The target is a bacterial plasmid stabilization system protein of the RelE/ParE family.

Target sequence: MKQVVFHPLAEKELIDAAIYYEGQEPDLGEKYLAEVGQAVSFIAQYPEAGFIVRGSLRRLTLPKFPYYLLYRVLGNAQIRVLAVAHHKRRPKYWVDRE

Starting nanobody, numbered sequentially along the chain: QVQLVESGGSLVQPGGSLRLSCAASGRTLSIYFMGWFRQAPGKEREFVAAIDWIDPSTNYADSAKGRFTLSRDNTKNTVYLQMNSLKPDDTAVYYCAADDLTDLGDDYDFLPYWGQGTQVTVSS

Structure prediction before any mutation:
């Protein structure tokens, strides 16, 4: 099972969205985090299932929230989540992240 | 609820071809991800191919690229996996799996719907 590590800016995006959703409804932020957690477990188990965006970059769209995980498989042991991106964010705003 | 039924698995010779189908039945309002996975004896299940229903694109594991083609029939809620140039290493039970968008409960499992599998055997 591969280790999943978040880029600091992706972690900030995740936390900011969870706070936003919890402010909209009780427990909605928790539901959002749960769905992200399930998606993270999925890419740890099936790293190739994410759809190729460019080169080694892959995306996996969340079904119940308007976000996608952008990630890269690094070597044989690690996956780096580069963004937790809202569908309406500027395309490729994450392009400089490693 | 969505139910997935795979069909088309068979015994074939190396170099042969098969077409697998996965029919979704029941309510399929918001299928988001639909794809194929396989499990060979004594191995962990692995990804084969998938289609994104919302942002239409197809994705293939390296082991499938160039040999397998995934397609869908929008009128039948069915996906097909065309498998060409089959090798003994492709022997496995092939599972269809799907994720849907639903407001109906507290189901936060990613990819909650799986079929029962169809056996593909490639041997001379």
């Amino acid at each position: 099972m591969k280790q999943v590590v978040f880029h600091p800016l992706a972690e900030k995006e995740l936390i900011d969205a969870a706070i936003y959703y919890e402010g909209q409804e009780p427990d909605l932020g928790e539901k959002y985090l749960a769905e992200v957690g399930q998606a993270v477990s999925f890419i740890a188990q099936y790293p190739e299932a994410g759809f190729i965006v460019r080169g080694s970059l892959r995306r996996l769209t969340l079904p119940k929230f308007p976000y996608y995980l952008l990630y890269r498989v690094l070597g044989n042991a690690q996956i780096r989540v580069l963004a937790v991106a809202h569908h309406k964010r500027r395309p490729k705003y994450w392009v400089d992240r490693e | 609820q969505v139910q997935l039924v795979e069909s088309g698995g068979s015994l074939v010779q190396p170099g042969g071809s098969l077409r697998l189908s996965c029919a979704a039945s029941g309510r399929t309002l918001s299928i988001y991800f639909m794809g194929w996975f396989r499990q060979a004896p004594g191995k962990e299940r692995e990804f084969v191919a998938a289609i994104d229903w919302i942002d239409p694109s197809t994705n293939y594991a390296d082991s499938a690229k160039g040999r397998f083609t995934l397609s869908r029939d929008n009128t039948k809620n069915t996906v097909y996996l065309q498998m060409n140039s089959l090798k003994p290493d492709d022997t496995a039970v092939y599972y269809c799996a799907a994720d849907d968008l639903t407001d109906l409960g507290d189901d936060y499992d990613f990819l909650p719907y799986w079929g029962q599998g169809t056996q593909v055997t490639v041997s001379s």

Every structure and every change in binding here is a computed prediction, not a measurement.

## Trial 1: position 55

We begin in CDR2 with p.Asp55Tyr, whose predicted binding resembles that of the starting design, our incumbent. The binder's aspartate lies against target Arg59 and forms a salt bridge with it, while the neutral tyrosine only grazes that arginine. So this charge pair seems dispensable, perhaps because binder Asp52 also pairs with Arg59. We keep Asp55.

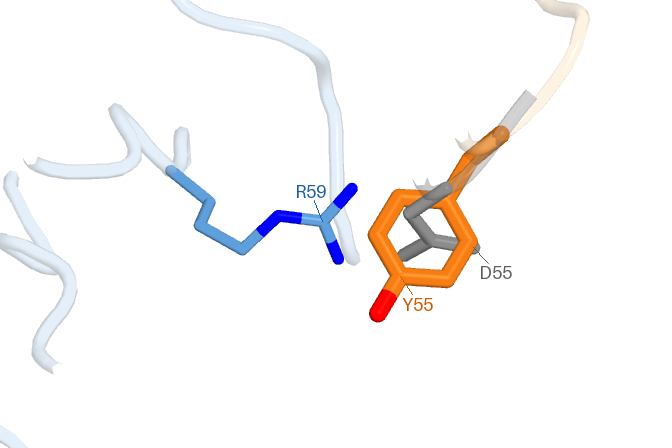
Here is p.Asp55Tyr beside target Arg59, with the old side chain in gray, the new one in orange and the target in blue. The close-ups each come from a single predicted structure, whose polar contacts are dashed; the text follows the consensus of the predictions, so the two can differ.

## Trial 2: position 32

The way I see it, p.Tyr32Met in CDR1 is a predicted loss for binding. The tyrosine rests on target Thr61 and Pro63; with methionine, the complex has no reliable pose. Aromatic rings stack well on proline, and I suspect a flexible chain cannot replace that flat face. Tyr32 stays.

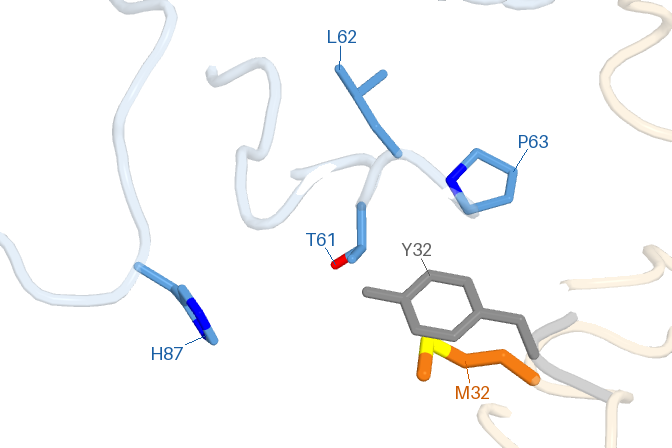
The site of p.Tyr32Met is shown with target Thr61, Leu62, Pro63 and His87.

## Trial 3: position 33

The mutation is p.Phe33Leu, also in CDR1, and the predicted binding is much weaker than the incumbent's. The binder's phenylalanine sits against Phe51, on a strand of the target. The leucine variant cannot be placed with confidence. Leucine is hydrophobic too, so my inference is that the ring's shape and reach matter. We keep Phe33.

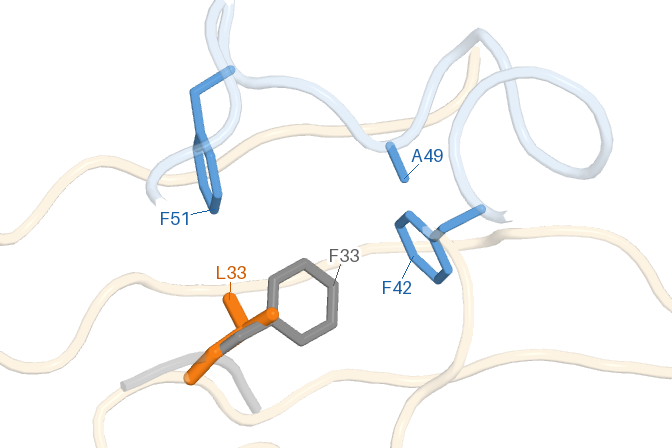
The p.Phe33Leu variant is laid onto the earlier pose, near target Phe42, Ala49 and Phe51.

## Trial 4: position 59

Predicted binding by the CDR2 variant p.Asn59Asp trails the incumbent's by a wide margin. The binder's asparagine hydrogen-bonds to the backbone of target Glu48, Ala49 and Gly50, and leans on target Phe51. Aspartate leaves no dependable pose. It is nearly the same shape, but it cannot donate hydrogen bonds to backbone carbonyls, and it brings a negative charge toward Glu48. Either could explain the loss, and Asn59 stays.

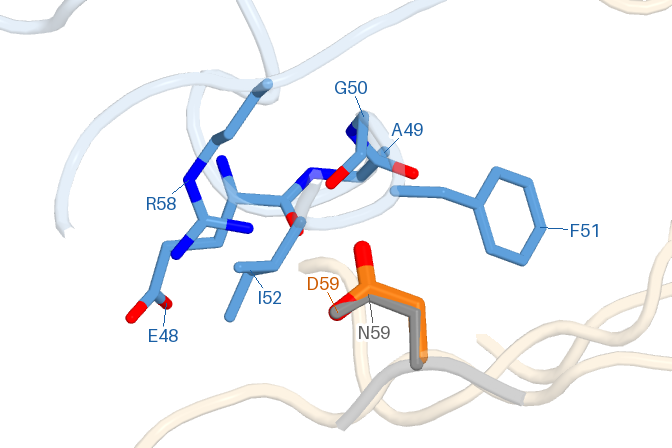
The p.Asn59Asp variant is laid onto the earlier pose, beside the target stretch from Glu48 to Ile52 and Arg58.

## Trial 5: position 57

As I read the prediction, p.Ser57Ile in CDR2 is a gain for binding. Serine hydrogen-bonds to target Arg59, whereas isoleucine just brushes Arg59 and target Phe51. Meanwhile, binder Phe33 picks up packing against target Phe42, Ala49 and Leu60. The benefit may therefore be indirect, with the neighbouring ring settling further into a hydrophobic patch. This variant becomes the incumbent.

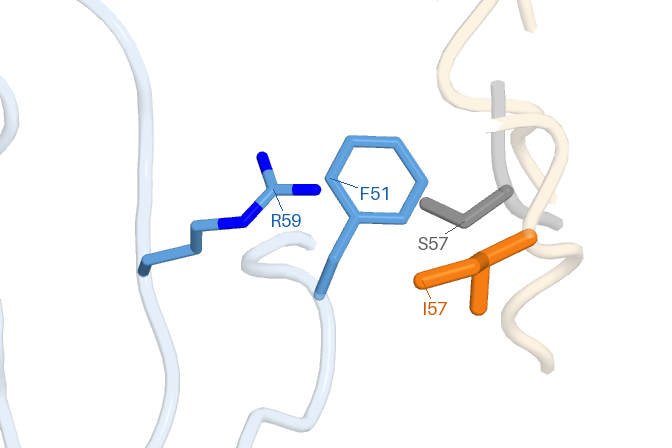
Here p.Ser57Ile appears with target Phe51 and Arg59.

## Trial 6: position 106

In CDR3, the mutation is p.Asp106Ser, and the predicted binding improves on the incumbent's. The aspartate forms a salt bridge with target Lys31, while the serine makes no lasting contact. Binder Tyr108 also leaves Lys31, and at target Lys64, packing by binder Leu104 replaces a backbone hydrogen bond from binder Asp100. The loop seems to shift, but these contacts do not clearly explain the gain. We carry Ser106 forward.

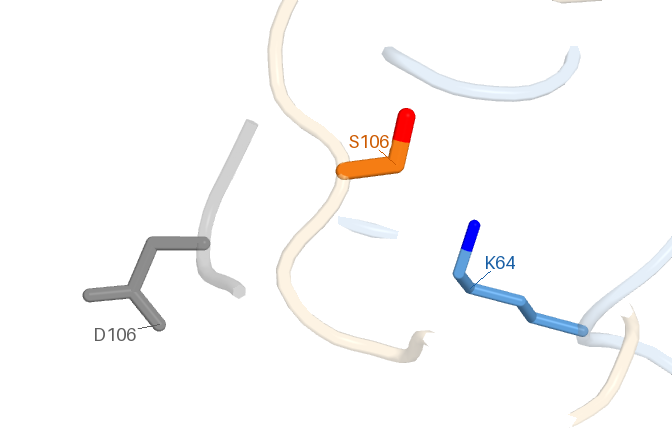
For p.Asp106Ser, the old binder is laid onto the new pose, with target Lys64 drawn.

## Trial 7: position 109

Modelled binding by the p.Asp109Gly variant is about level with the incumbent's. This CDR3 aspartate only skims Gln38 on the target's helix, and glycine skims Gln38 and target Pro63. Removing the whole side chain makes little difference, which suggests it contributes little. The incumbent stands.

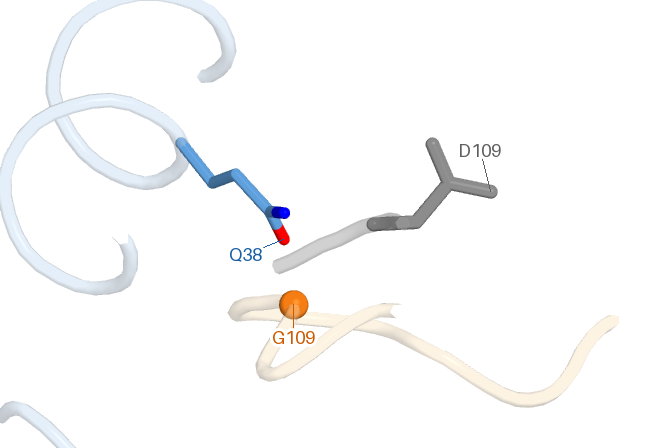
This view shows p.Asp109Gly next to target Gln38.

## Trial 8: positions 52 and 99

To my eye, p.Asp52Phe in CDR2 together with p.Asp99Thr in CDR3 is a predicted loss for binding. Binder Asp52 touches target Phe51 and pairs with target Arg59; phenylalanine gives up both and meets target Leu60. At binder position 99, either residue lies against target Pro63.

Elsewhere, binder Tyr32 gains a hydrogen bond to the backbone of target Thr61, and binder Leu104 reaches Pro63. But binder Phe33 loses its hold on target Ala49, Phe51 and Leu60. The new ring may crowd it out, although this trial cannot separate the mutations. Neither is kept.

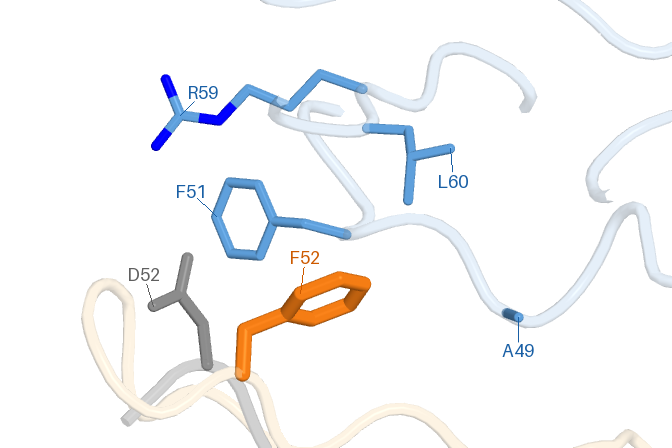
The p.Asp52Phe mutation is drawn with target Ala49, Phe51, Arg59 and Leu60.

## Trial 9: positions 57 and 101

The mutations are p.Ile57Lys in CDR2 and p.Leu101Val in CDR3, and the predicted binding is weaker than the incumbent's. In the incumbent, Ile57 packs against target Phe51, while lysine makes only glancing contact with Phe51 and target Ile52. Valine keeps the leucine's contact with target Pro63. I suspect the lysine, which puts a positive charge by a hydrophobic surface and near target Arg59, but it is not tested alone. We drop the pair.

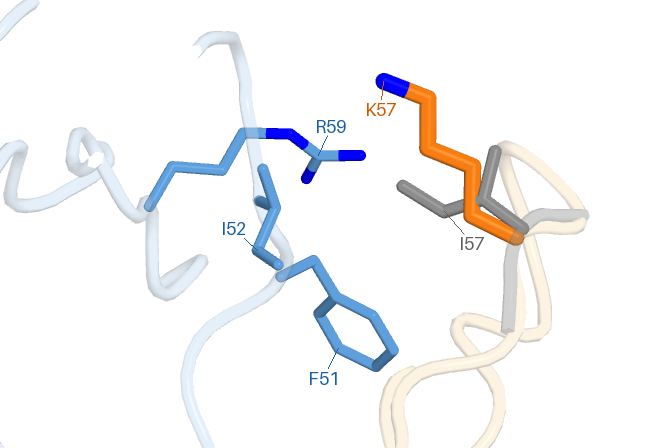
Here is p.Ile57Lys among target Phe51, Ile52 and Arg59.

## Trial 10: positions 33 and 101

Predicted binding by the variant combining p.Phe33Tyr and p.Leu101Val surpasses the incumbent's. The CDR1 tyrosine keeps the ring's packing against target Phe42, Ala49, Phe51 and Leu60, and adds a hydrogen bond to the Ala49 backbone. The CDR3 valine again sits on target Pro63. A hydroxyl that finds a partner without disturbing the packing is an appealing explanation, but the credit belongs to the pair. Both enter the incumbent.

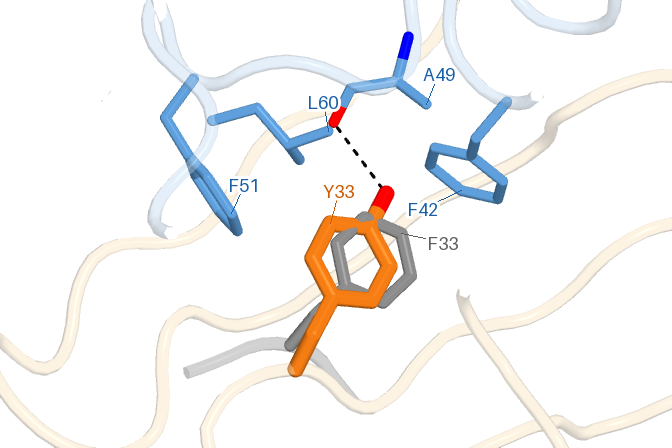
The p.Phe33Tyr mutation is shown against target Phe42, Ala49, Phe51 and Leu60.

## Trial 11: positions 33 and 52

The way I see it, p.Tyr33Asn in CDR1 with p.Asp52Tyr in CDR2 is a large predicted loss for binding. Binder Tyr33 covers the hydrophobic patch and bonds to the backbone of target Ala49, while binder Asp52 meets target Phe51 and Arg59. After the change, no convincing pose emerges. We have removed a ring where one fits and added one where space may be short, and either could be responsible. The incumbent stands.

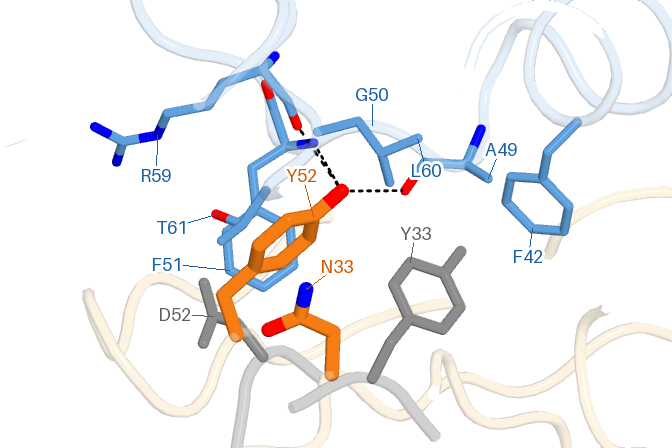
Both p.Tyr33Asn and p.Asp52Tyr are drawn with nearby target residues, including Phe42, Ala49, Phe51, Arg59 and Leu60.

## Trial 12: position 106

The mutation is p.Ser106Asp, a reversion in CDR3, and the predicted binding is essentially unchanged. Neither residue holds a consistent contact with the target, and the salt bridge to target Lys31 does not return. So the gain in trial 6 seems to depend on its context, and I would not infer any general dislike of aspartate here. Ser106 stays.

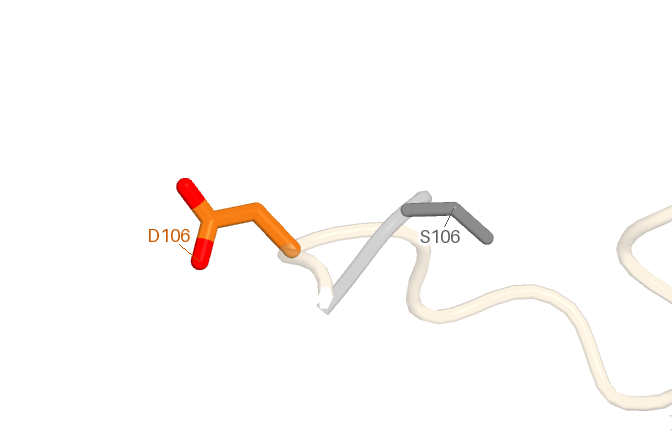
For p.Ser106Asp, the old binder is laid onto the new pose, with no target residue close enough to draw.

## Trial 13: position 33

Computed binding by the p.Tyr33Trp variant falls far behind the incumbent's. The CDR1 tyrosine fits against target Phe42, Ala49, Phe51 and Leu60, with its hydroxyl available to the backbone. Tryptophan yields no trustworthy pose. Taken with the leucine result, this suggests a site sized for a single six-membered ring. We keep Tyr33.

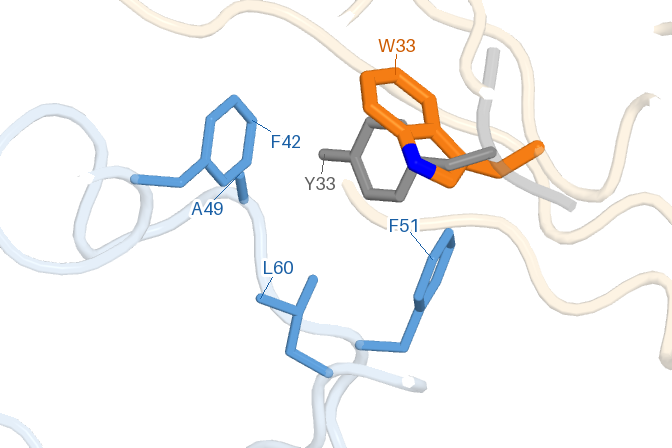
Here p.Tyr33Trp is shown with target Phe42, Ala49, Phe51 and Leu60.

## Trial 14: position 101

I read p.Val101His in CDR3 as a non-event for predicted binding. Histidine rests on target Pro63, as valine does, and binder Leu104 gains contact with target Phe65. Against that, binder Tyr32 loses Pro63, binder Tyr33 loses its packing on target Ala49, and binder Asp55 loses its salt bridge to target Arg59. The position appears tolerant, even with these shifts around it. Val101 stays.

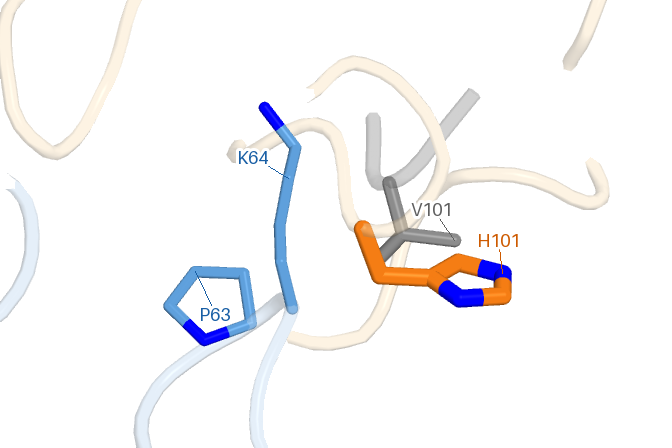
This view shows p.Val101His beside target Pro63 and Lys64.

## Trial 15: positions 104 and 108

The mutations are p.Leu104Ile and p.Tyr108Leu, both in CDR3, and the predicted binding is much like the incumbent's. Binder Leu104 hardly reaches target Lys64, whereas isoleucine packs against both Lys64 and target Lys31. Binder position 108 hydrogen-bonds to target Gln38 through its own backbone, so leucine keeps that bond. Extra packing against flexible lysines may simply be worth little. Neither mutation is kept.

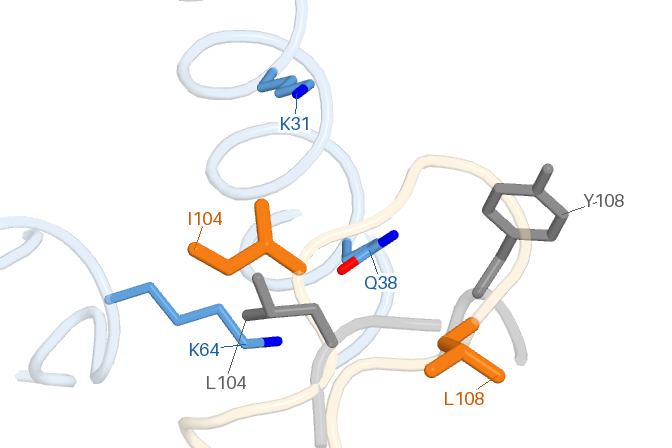
The pair p.Leu104Ile and p.Tyr108Leu appears with target Lys31, Gln38 and Lys64.

## Trial 16: position 50

Predicted binding by the CDR2 variant p.Ala50Leu surpasses the incumbent's. Both residues contact target Phe51, but leucine offers that ring more hydrophobic surface. Binder Tyr33 also changes partners: it leaves target Phe42 and Ala49, packs on target Pro63, and now hydrogen-bonds to the backbone of target Thr61. My inference is that leucine fills spare room and nudges the tyrosine into another good position. This becomes the incumbent.

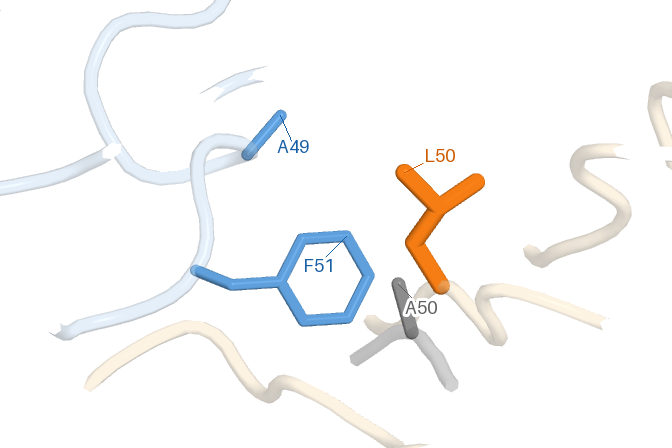
Here is p.Ala50Leu next to target Ala49 and Phe51.

## Trial 17: position 52

As I see it, p.Asp52Phe on its own is a large predicted loss for binding. In this incumbent, the CDR2 aspartate lies against target Phe51 without the salt bridge to target Arg59. With phenylalanine, the pose becomes uncertain. Every variant with a ring here has fared worse, and this one isolates the mutation. Crowding seems a likelier cause than a lost charge pair. Asp52 stays.

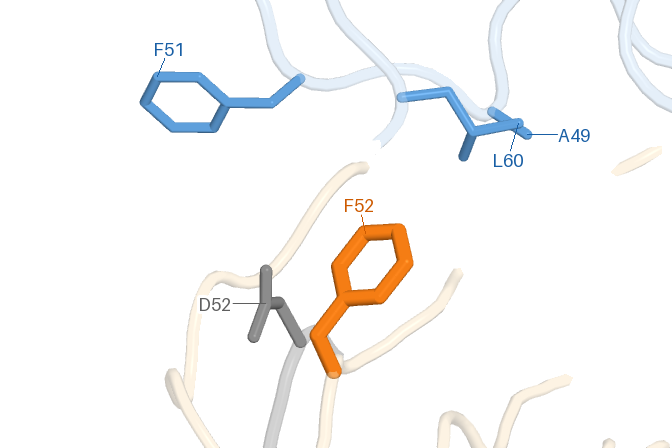
The p.Asp52Phe mutation is shown with target Ala49, Phe51 and Leu60.

## Trial 18: position 111

The mutation is p.Leu111Phe in CDR3, and the predicted binding is about the same as the incumbent's. Leucine and phenylalanine both lie against Phe42 on the target's helix. Hydrophobic cover appears to be enough here, with no evident bonus for a ring. We keep Leu111.

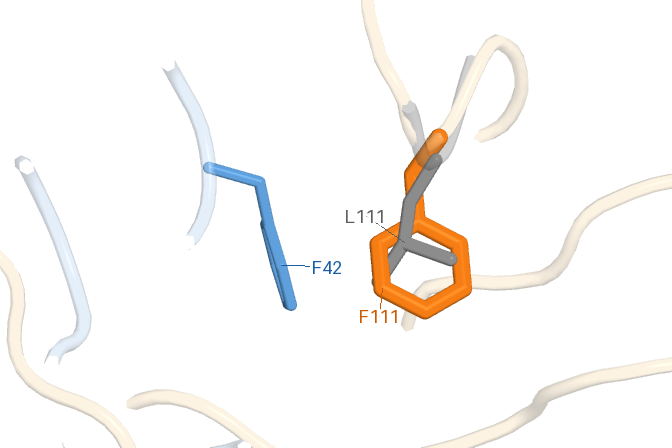
This view shows p.Leu111Phe beside target Phe42.

## What the target wants

The best design is the incumbent from trial 16, carrying p.Phe33Tyr, p.Ala50Leu, p.Ser57Ile, p.Leu101Val and p.Asp106Ser. Its predicted binding is far better than the starting design's, and its interface is modelled with confidence.

Final sequence: QVQLVESGGSLVQPGGSLRLSCAASGRTLSIYYMGWFRQAPGKEREFVALIDWIDPITNYADSAKGRFTLSRDNTKNTVYLQMNSLKPDDTAVYYCAADDVTDLGSDYDFLPYWGQGTQVTVSS

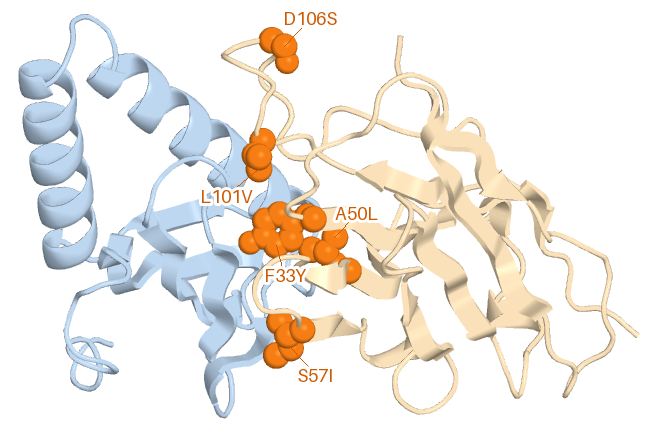
The whole final complex has the target in pale blue, the binder in pale orange and the side chains that differ from the start as orange spheres.

The predictions favor close, well-sized packing around target Phe51, Leu60 and Pro63. On the binder, that means tyrosine or phenylalanine at 33, leucine at 50, isoleucine at 57 and a small residue such as aspartate at 52. They also favor binder Tyr32 against target Thr61 and Pro63, and the amide of binder Asn59 against the target backbone from Glu48 to Gly50.

Binder Phe110 and Leu111 cover the helix around target Phe42, while framework Phe37 and Phe47 meet target Tyr46. Of those, only position 111 is varied, so the case for the others rests on contacts alone. Binder positions 55, 101, 104, 106, 108 and 109 tolerate the changes tried, and the salt bridges at 55 and 106 look optional.

What the predictions steer us away from, on the binder, is methionine at 32, leucine or tryptophan at 33, a bulky ring at 52 and aspartate at 59. Asparagine at 33 and lysine at 57 are suspect too, though each is seen only alongside another mutation.